# Shaping a nanobody against a DUF4325 protein

Let's start with a phenylalanine. It sits in a loop just beyond a helix bearing two more aromatic rings, on a DUF4325 domain-containing protein from Sphingobacteriaceae.

Here is that target: MDLMISQVIDGNTAIAPSKGESVHEKIKQALIDQETVILDFTGMELMTTAFLNSAIGQLYAEFSTELLRDKLKIKWISQSDAVLLKKVTDTAKIYFANPADFEGNINERING

And here is our starting nanobody: QVQLVESGGGLVQAGGSLRLSCAASGYNFRFMAMGWYRQAPGKERELVAGINARGDSTYYADSVKGRFTISRDNAKNTVYLQMNSLKPEDTAVYYCAARRYSAGIKEYWGQGTQVTVSS

Predicted structure:
Amino acid sequence: MDLMISQVIDGNTAIAPSKGESVHEKIKQALIDQETVILDFTGMELMTTAFLNSAIGQLYAEFSTELLRDKLKIKWISQSDAVLLKKVTDTAKIYFANPADFEGNINERING
Amino acid sequence: QVQLVESGGGLVQAGGSLRLSCAASGYNFRFMAMGWYRQAPGKERELVAGINARGDSTYYADSVKGRFTISRDNAKNTVYLQMNSLKPEDTAVYYCAARRYSAGIKEYWGQGTQVTVSS
């Protein structure tokens, strides 16, 4: 299943978490239906970590890292957006895997 | 914002069981890690049990391992604490807590429910 982000959010700027939730729900439904998702970044001009957390980072709450590695594919992403995406996914993997970080000093386990 | 409402507390004899419930609203429950804390009078609040958002990883304080079980039902937006083999030292106010995934970690707390274990 090909999902073009610009078509899902009807625009080229991916800033708001609510736009990220729209992308998230489409990815989630396809993964529940056991489809491979190809997420297409063609035409995206601006992306924020807030959008990427909502769209993709939150998938790690519901799906294993192995499933997402196997079933969620990325194409046509710029190098700078790929760096942002990696930071988002690395942080999400840590956050959603470990309940022991619940002790009140949980920070997203990012270098910075 | 996130609202958490605990229930199921009460008075129980040592060796007995209780099940605490915490209903969550105001944010998507499936993205929240959930936990139970307790606080006895004059003591610091302690983490008793935690569960990640997926429900596949849990934490227990050493004092409750083997006796307490945390679980969640994402369809009902509810986290549970099954407390078995209760001891007088389990007497405390029990608080449900949630951590929200987004920019910055934020904790949310319920009002608490009293558990009293008598001998």
């Amino acid at each position: 299943m090909d999902l073009m982000i610009s078509q899902v959010i009807d625009g080229n700027t991916a800033i708001a978490p609510s736009k990220g939730e729209s992308v998230h729900e489409k990815i989630k439904q396809a993964l529940i239906d056991q489809e491979t998702v190809i997420l297409d970044f063609t035409g995206m001009e601006l992306m924020t970590t807030a959008f990427l957390n909502s769209a993709i980072g939150q998938l790690y709450a519901e799906f294993s890292t192995e499933l997402l590695r196997d079933k969620l594919k990325i194409k046509w992403i710029s190098q700078s957006d790929a760096v942002l995406l990696k930071k988002v996914t690395d942080t999400a993997k840590i956050y959603f895997a470990n309940p022991a970080d619940f002790e009140g000093n949980i920070n997203e386990r990012i270098n910075g | 914002q996130v609202q958490l409402v605990e229930s199921g507390g009460g008075l129980v004899q040592a060796g007995g069981s209780l099940r605490l419930s915490c209903a969550a609203s105001g944010y998507n429950f499936r993205f929240m890690a959930m936990g139970w804390y307790r606080q006895a009078p004059g003591k610091e609040r302690e983490l008793v049990a935690g569960i990640n958002a997926r429900g596949d990883s849990t934490y227990y304080a050493d004092s409750v391992k083997g006796r307490f079980t945390i679980s969640r039902d994402n369809a009902k937006n509810t986290v549970y604490l099954q407390m078995n083999s209760l001891k007088p030292e389990d007497t405390a106010v029990y608080y449900c807590a949630a951590r929200r995934y987004s920019a910055g970690i934020k904790e949310y707390w319920g009002q608490g429910t009293q558990v009293t274990v008598s001998s």

Every structure and every change in binding we discuss is predicted, and none is measured.

That phenylalanine is the target's F102, and the binder's R99 rests against it. Binder Y101 lies among target N53, G57, Q58, A92, Y95 and F96, while CDR2 gathers around target P99. We compare each mutant with the working design, the best so far.

## T58V

With T58V, the modelled interface is essentially unchanged. This CDR2 threonine only grazes target P99, so its hydroxyl probably matters little, though the mutant's placement is uncertain. We keep threonine.

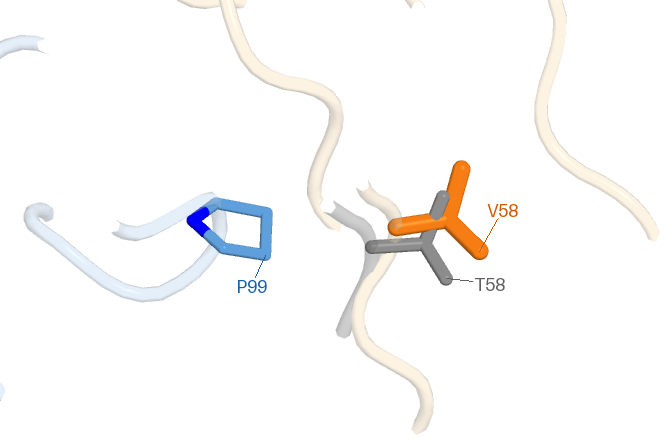
T58V beside target P99, with the old side chain gray, the new one orange and target residues blue. Throughout, dashed lines are the polar contacts of just the one model drawn; the text goes by what most predictions agree on, which may be fewer bonds.

## F31A

Trim F31 to alanine in CDR1, and the modelled interface deteriorates. The ring lies against target H24, Q58, A61 and E62, a surface a methyl group presumably cannot cover. The mutant finds no reliable placement.

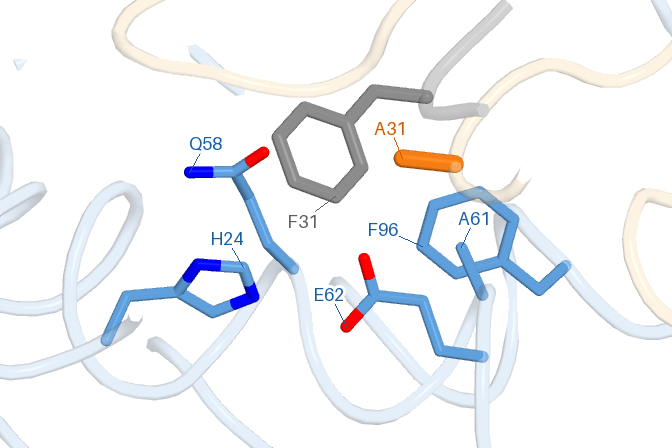
F31A with target H24, Q58, A61, E62 and F96.

## I51V/E107R

The pair I51V/E107R improves the modelled interface. In CDR2, either residue at 51 just brushes target P99. In CDR3, glutamate hardly reaches target F102, whereas the longer arginine lies against it and hydrogen-bonds to its backbone. That suggests a role for arginine, but the swaps come together, and both enter the working design.

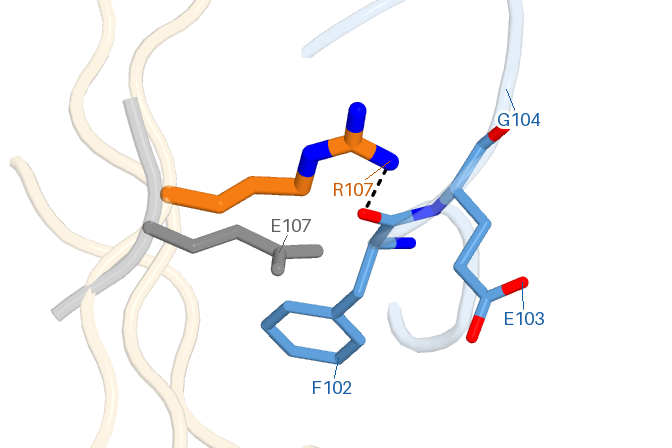
E107R with target F102, E103 and G104.

## M32P

The modelled interface deteriorates with M32P. This CDR1 methionine has no lasting target contact, yet the mutant cannot be placed reliably. Proline restricts the backbone and lacks an amide hydrogen, so it may distort the loop.

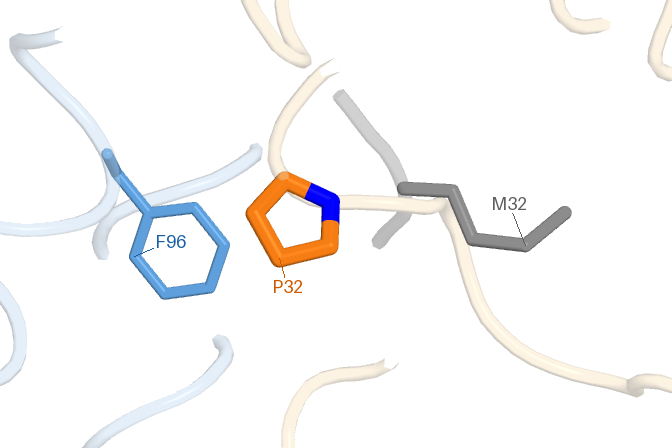
M32P laid onto the earlier pose, near target F96.

## G50R/A98G/R99S

Next comes G50R/A98G/R99S, and the modelled interface deteriorates. Binder G50 and A98 scarcely meet the target, but R99, in CDR3, forms a salt bridge with target D101, bonds to the N98 and D101 backbones and leans on F102. Serine lacks that reach and charge, although three swaps and an uncertain pose leave the cause open.

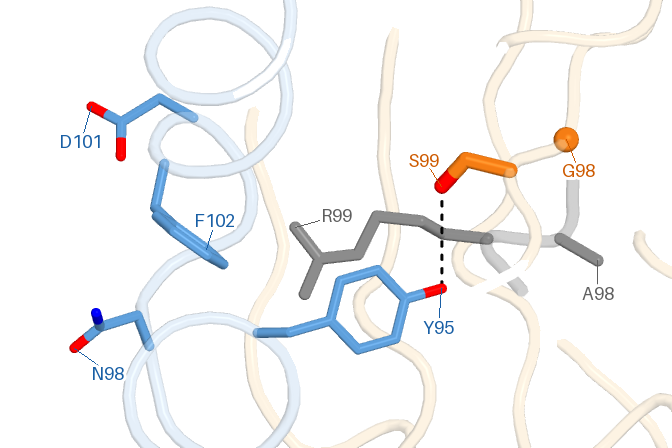
R99S and A98G with target Y95, N98, D101 and F102.

## M32P/R99A

Under M32P/R99A, the modelled interface deteriorates sharply, and no convincing pose emerges. Proline alone costs less, which suggests that losing the arginine's hold on target N98, D101 and F102 adds to the damage.

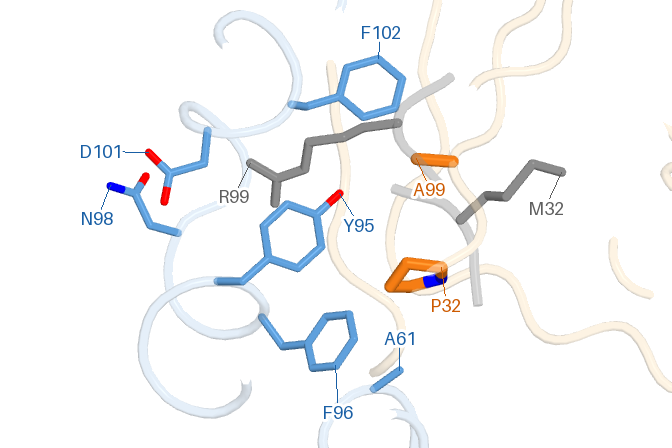
R99A and M32P with target Y95, F96, N98, D101 and F102.

## Y27S/A97M/Y101W

The modelled interface deteriorates with Y27S/A97M/Y101W. Three contacts are altered at once: binder Y27's hydrogen bond to target Q58, A97's fit against target F102, and Y101's seat among the target helices. Without a dependable pose, we cannot separate their effects.

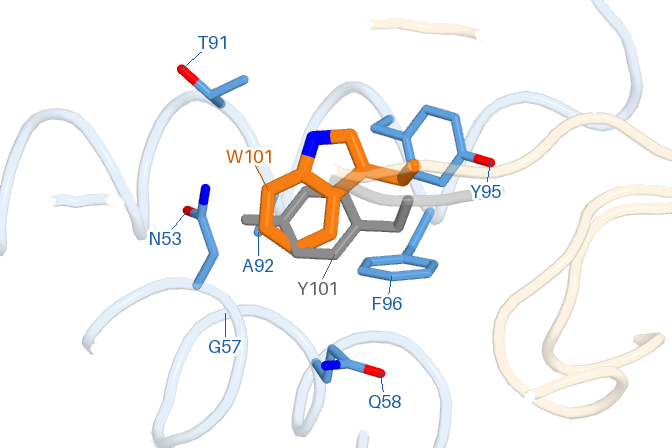
Y101W among target N53, G57, Q58, A92, Y95 and F96.

## V51I/I105S

V51I/I105S leaves the modelled interface about level. Binder position 51 still skims target P99, while 105, in CDR3, trades packing against target Y95 for a glancing contact with E108. Neither position seems decisive, and the working design stays.

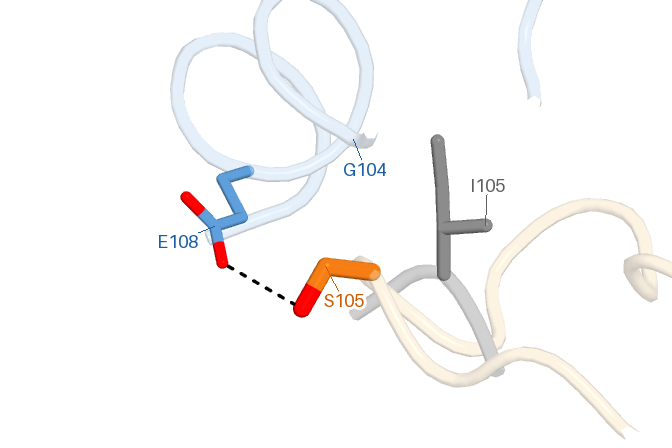
I105S near target G104 and E108, with the old binder laid onto the new pose.

## Y59N/Y101W/S102G

Now take Y59N/Y101W/S102G: the modelled interface improves. In CDR3, the broader tryptophan ring reaches target T91 in place of Q58, and the residue hydrogen-bonds to the N53 backbone and, through its own backbone, to Y95. Binder G102, like the serine, only grazes N53. In CDR2, asparagine keeps target P99 but releases A100.

Elsewhere, binder F31 and A33 gain packing on target F96 and Y95 respectively, while Y27 loses its bond to target Q58. Tryptophan evidently can fit here, though no single swap earns the credit. We carry all three forward.

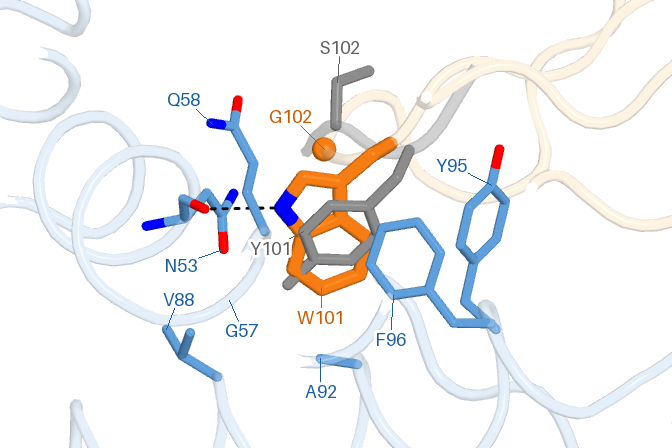
Y101W and S102G with target N53, G57, A92, Y95 and F96.

## A33D/R54L/R100F

A33D/R54L/R100F brings a large deterioration in the modelled interface, with no settled pose. Binder A33 nestles against target Y95 and F102, where a charge is probably unwelcome. Leucine at 54 cannot offer a side-chain hydrogen bond to the target's Y60 backbone, R54's partner. Binder R100 hardly meets the target, but any of the three could contribute.

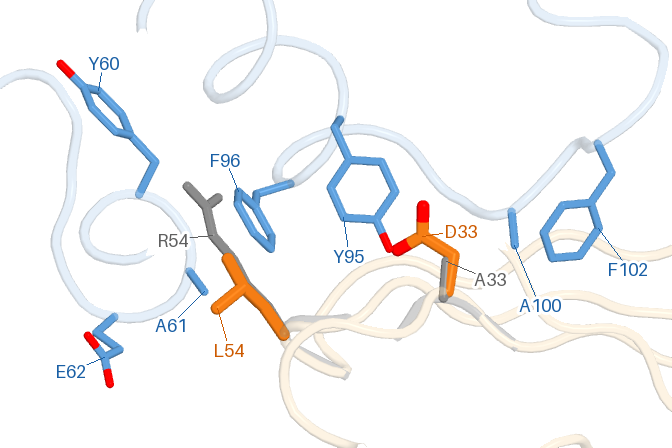
A33D and R54L laid onto the earlier pose, with target Y60, Y95, F96 and F102.

## M32P

On this working design, M32P makes the modelled interface deteriorate severely. Methionine only brushes target Y95, and the mutant has no trustworthy pose. The neighbouring binder A33 bonds to Y95 through its backbone, an arrangement proline might disturb.

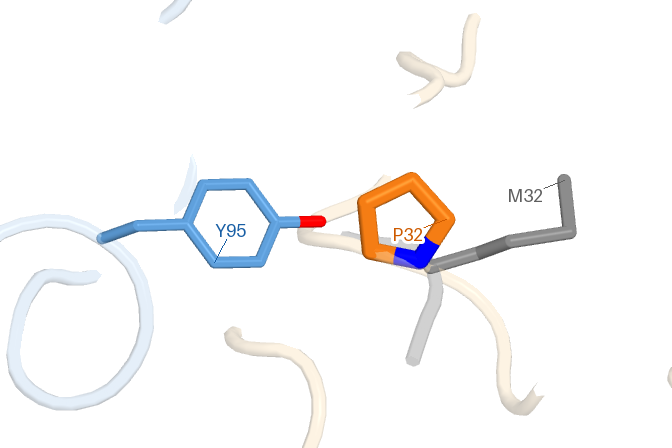
M32P laid onto the earlier pose, beside target Y95.

## G50K/S57L

With two CDR2 swaps, G50K/S57L, the modelled interface deteriorates. Lysine reaches target F102, and leucine adds N98 to serine's contact with P99. But the binder shifts, and its A33 stops packing against target Y95. Perhaps the added bulk costs more in fit than it gains in contact.

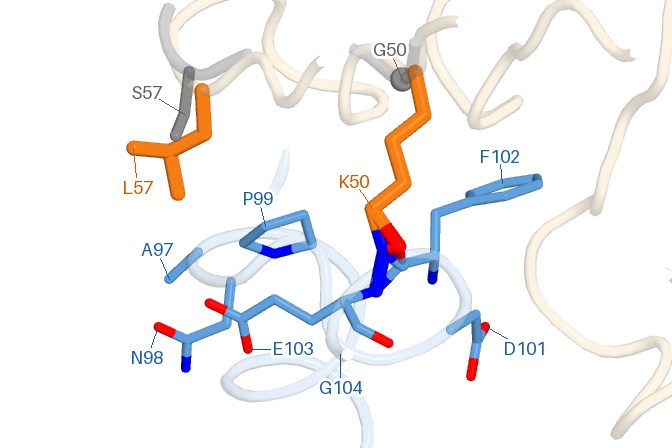
S57L and G50K with target N98, P99 and F102.

## S57K

S57K improves the modelled interface. The long lysine lies along target N98 and P99, and binder N52 gains a hydrogen bond to the N98 backbone, although binder A33 loses packing against Y95 and F102. Leucine reaches the same pair, so the previous setback may stem from G50K, or lysine may suit this loop better. K57 joins the working design.

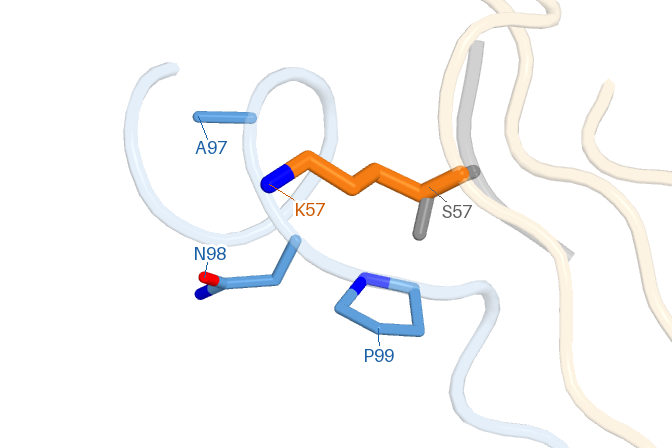
S57K with target A97, N98 and P99.

## N59Y/R99A

The modelled interface deteriorates steeply with N59Y/R99A. Tyrosine settles against target P99 and A100. Alanine keeps the backbone bond to target Y95 and the F102 contact, but loses arginine's bond to the D101 backbone. CDR1 gains contacts with target H24, Q58 and E62 as its F31 leaves Y95 and F96, and binder Y37 loses its bond to F102.

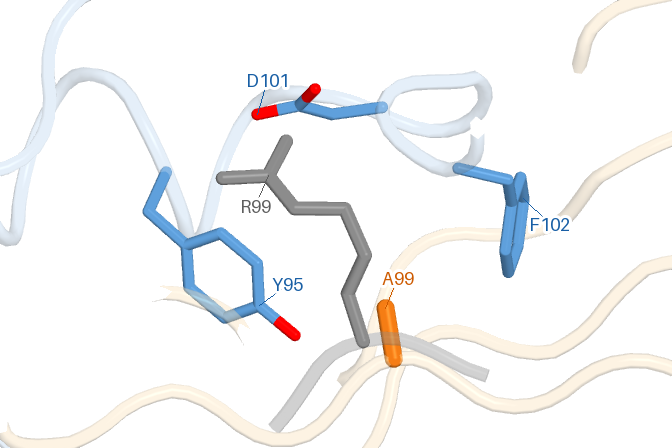
R99A with target Y95, D101 and F102.

## N59Y

With N59Y alone, the modelled interface also deteriorates greatly, so we cannot pin the previous result on alanine. Tyrosine presses on target P99 and A100, which asparagine only skims, and binder R99 gains a salt bridge to D101. Yet binder N52 and K57 both lose hold of target N98. The ring may unsettle how CDR2 now meets this loop.

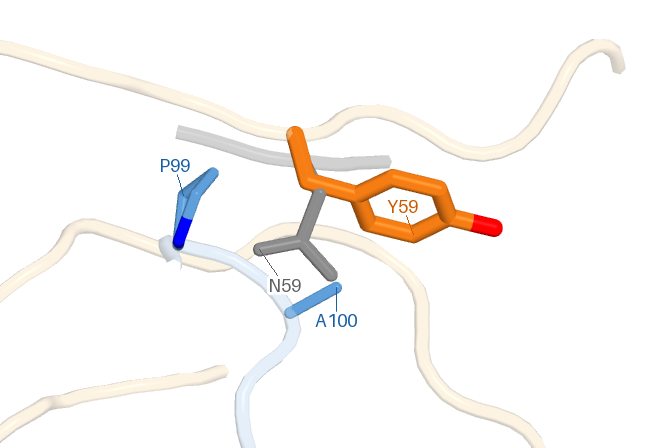
N59Y with target P99 and A100.

## M32P

Tried with K57 in place, M32P causes the modelled interface to deteriorate drastically, leaving no credible pose. Methionine's faint contact with target Y95 cannot explain that, so loop shape remains our likeliest reason.

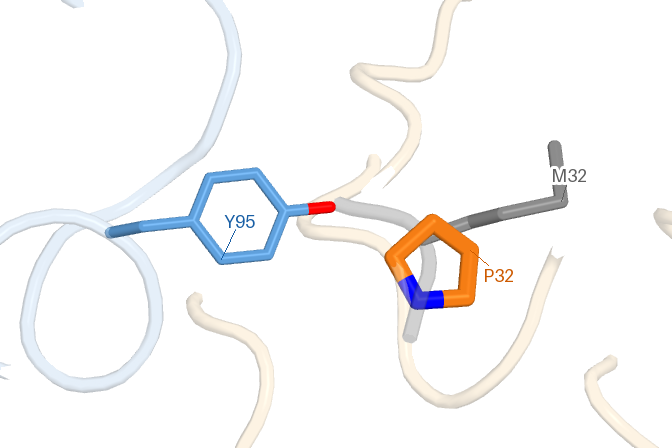
M32P beside target Y95.

## M34F/R99W/W101Y

For M34F/R99W/W101Y, the modelled interface deteriorates heavily, and the binder's position is uncertain. M34, in CDR1, only grazes target F102, but the other swaps replace the arginine bonded to target D101 and shrink the ring lying against the helices. Disturbing both together may be too much.

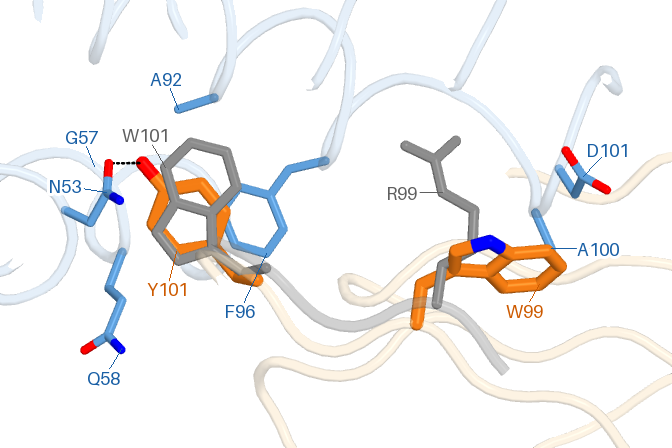
W101Y and R99W with target N53, G57, A92, F96 and D101.

## F31L

Swap F31 for leucine, and the modelled interface improves. This CDR1 position gives up target A61 but keeps Q58, F96 and its backbone bond to Y95. Binder W101 gains target Q58, and framework Y37 moves its hydrogen bond from the F102 backbone to E103. Leucine may leave its neighbours room while supplying bulk that alanine lacks. We keep it.

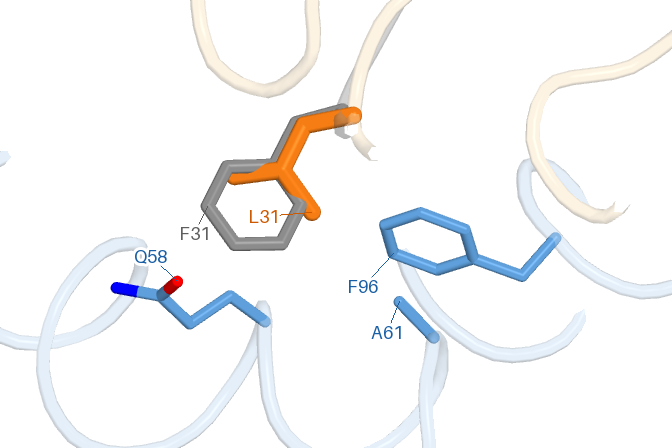
F31L with target Q58, A61 and F96.

## F31L/I51V/S57K/Y59N/Y101W/S102G/E107R

These swaps make our best design, whose modelled interface is confidently placed and greatly improved over the start.

Its sequence is: QVQLVESGGGLVQAGGSLRLSCAASGYNFRLMAMGWYRQAPGKERELVAGVNARGDKTNYADSVKGRFTISRDNAKNTVYLQMNSLKPEDTAVYYCAARRWGAGIKRYWGQGTQVTVSS

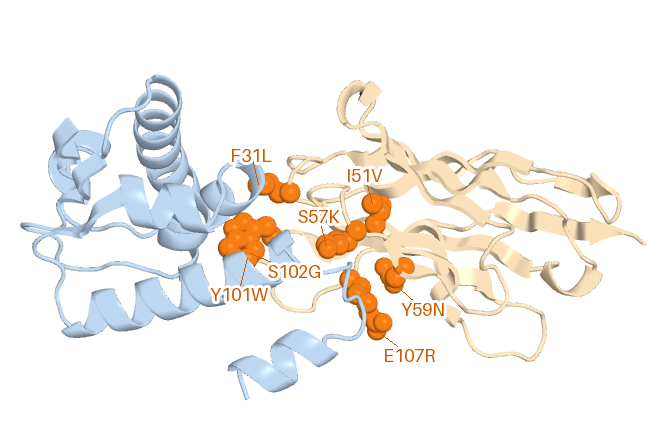
The final complex, with the target pale blue, the binder pale orange and side chains that differ from the start as orange spheres.

So what does this target want? Against its helices, the predictions favor a large aromatic at binder position 101, a medium hydrophobe at 31 and small alanines at 33 and 53, with R54 bonding to the target backbone. Target Y95 takes backbone hydrogen bonds from binder positions 31, 33, 99 and 101, so loop shape appears to matter too.

Along the target's loop, they favor lysine at binder position 57 and compact asparagines at 52 and 59, facing N98 and P99. Target F102, where we began, is surrounded by binder Y37, L47, A97, R99 and R107, with the two arginines also engaging the target's D101 backbone and E103 charge respectively.

The predictions argue against proline at 32, alanine at 31 and restoring tyrosine at 59. More tentatively, since these swaps come only in combinations, they discourage bulk at 50, charge at 33 and replacing R54 or R99.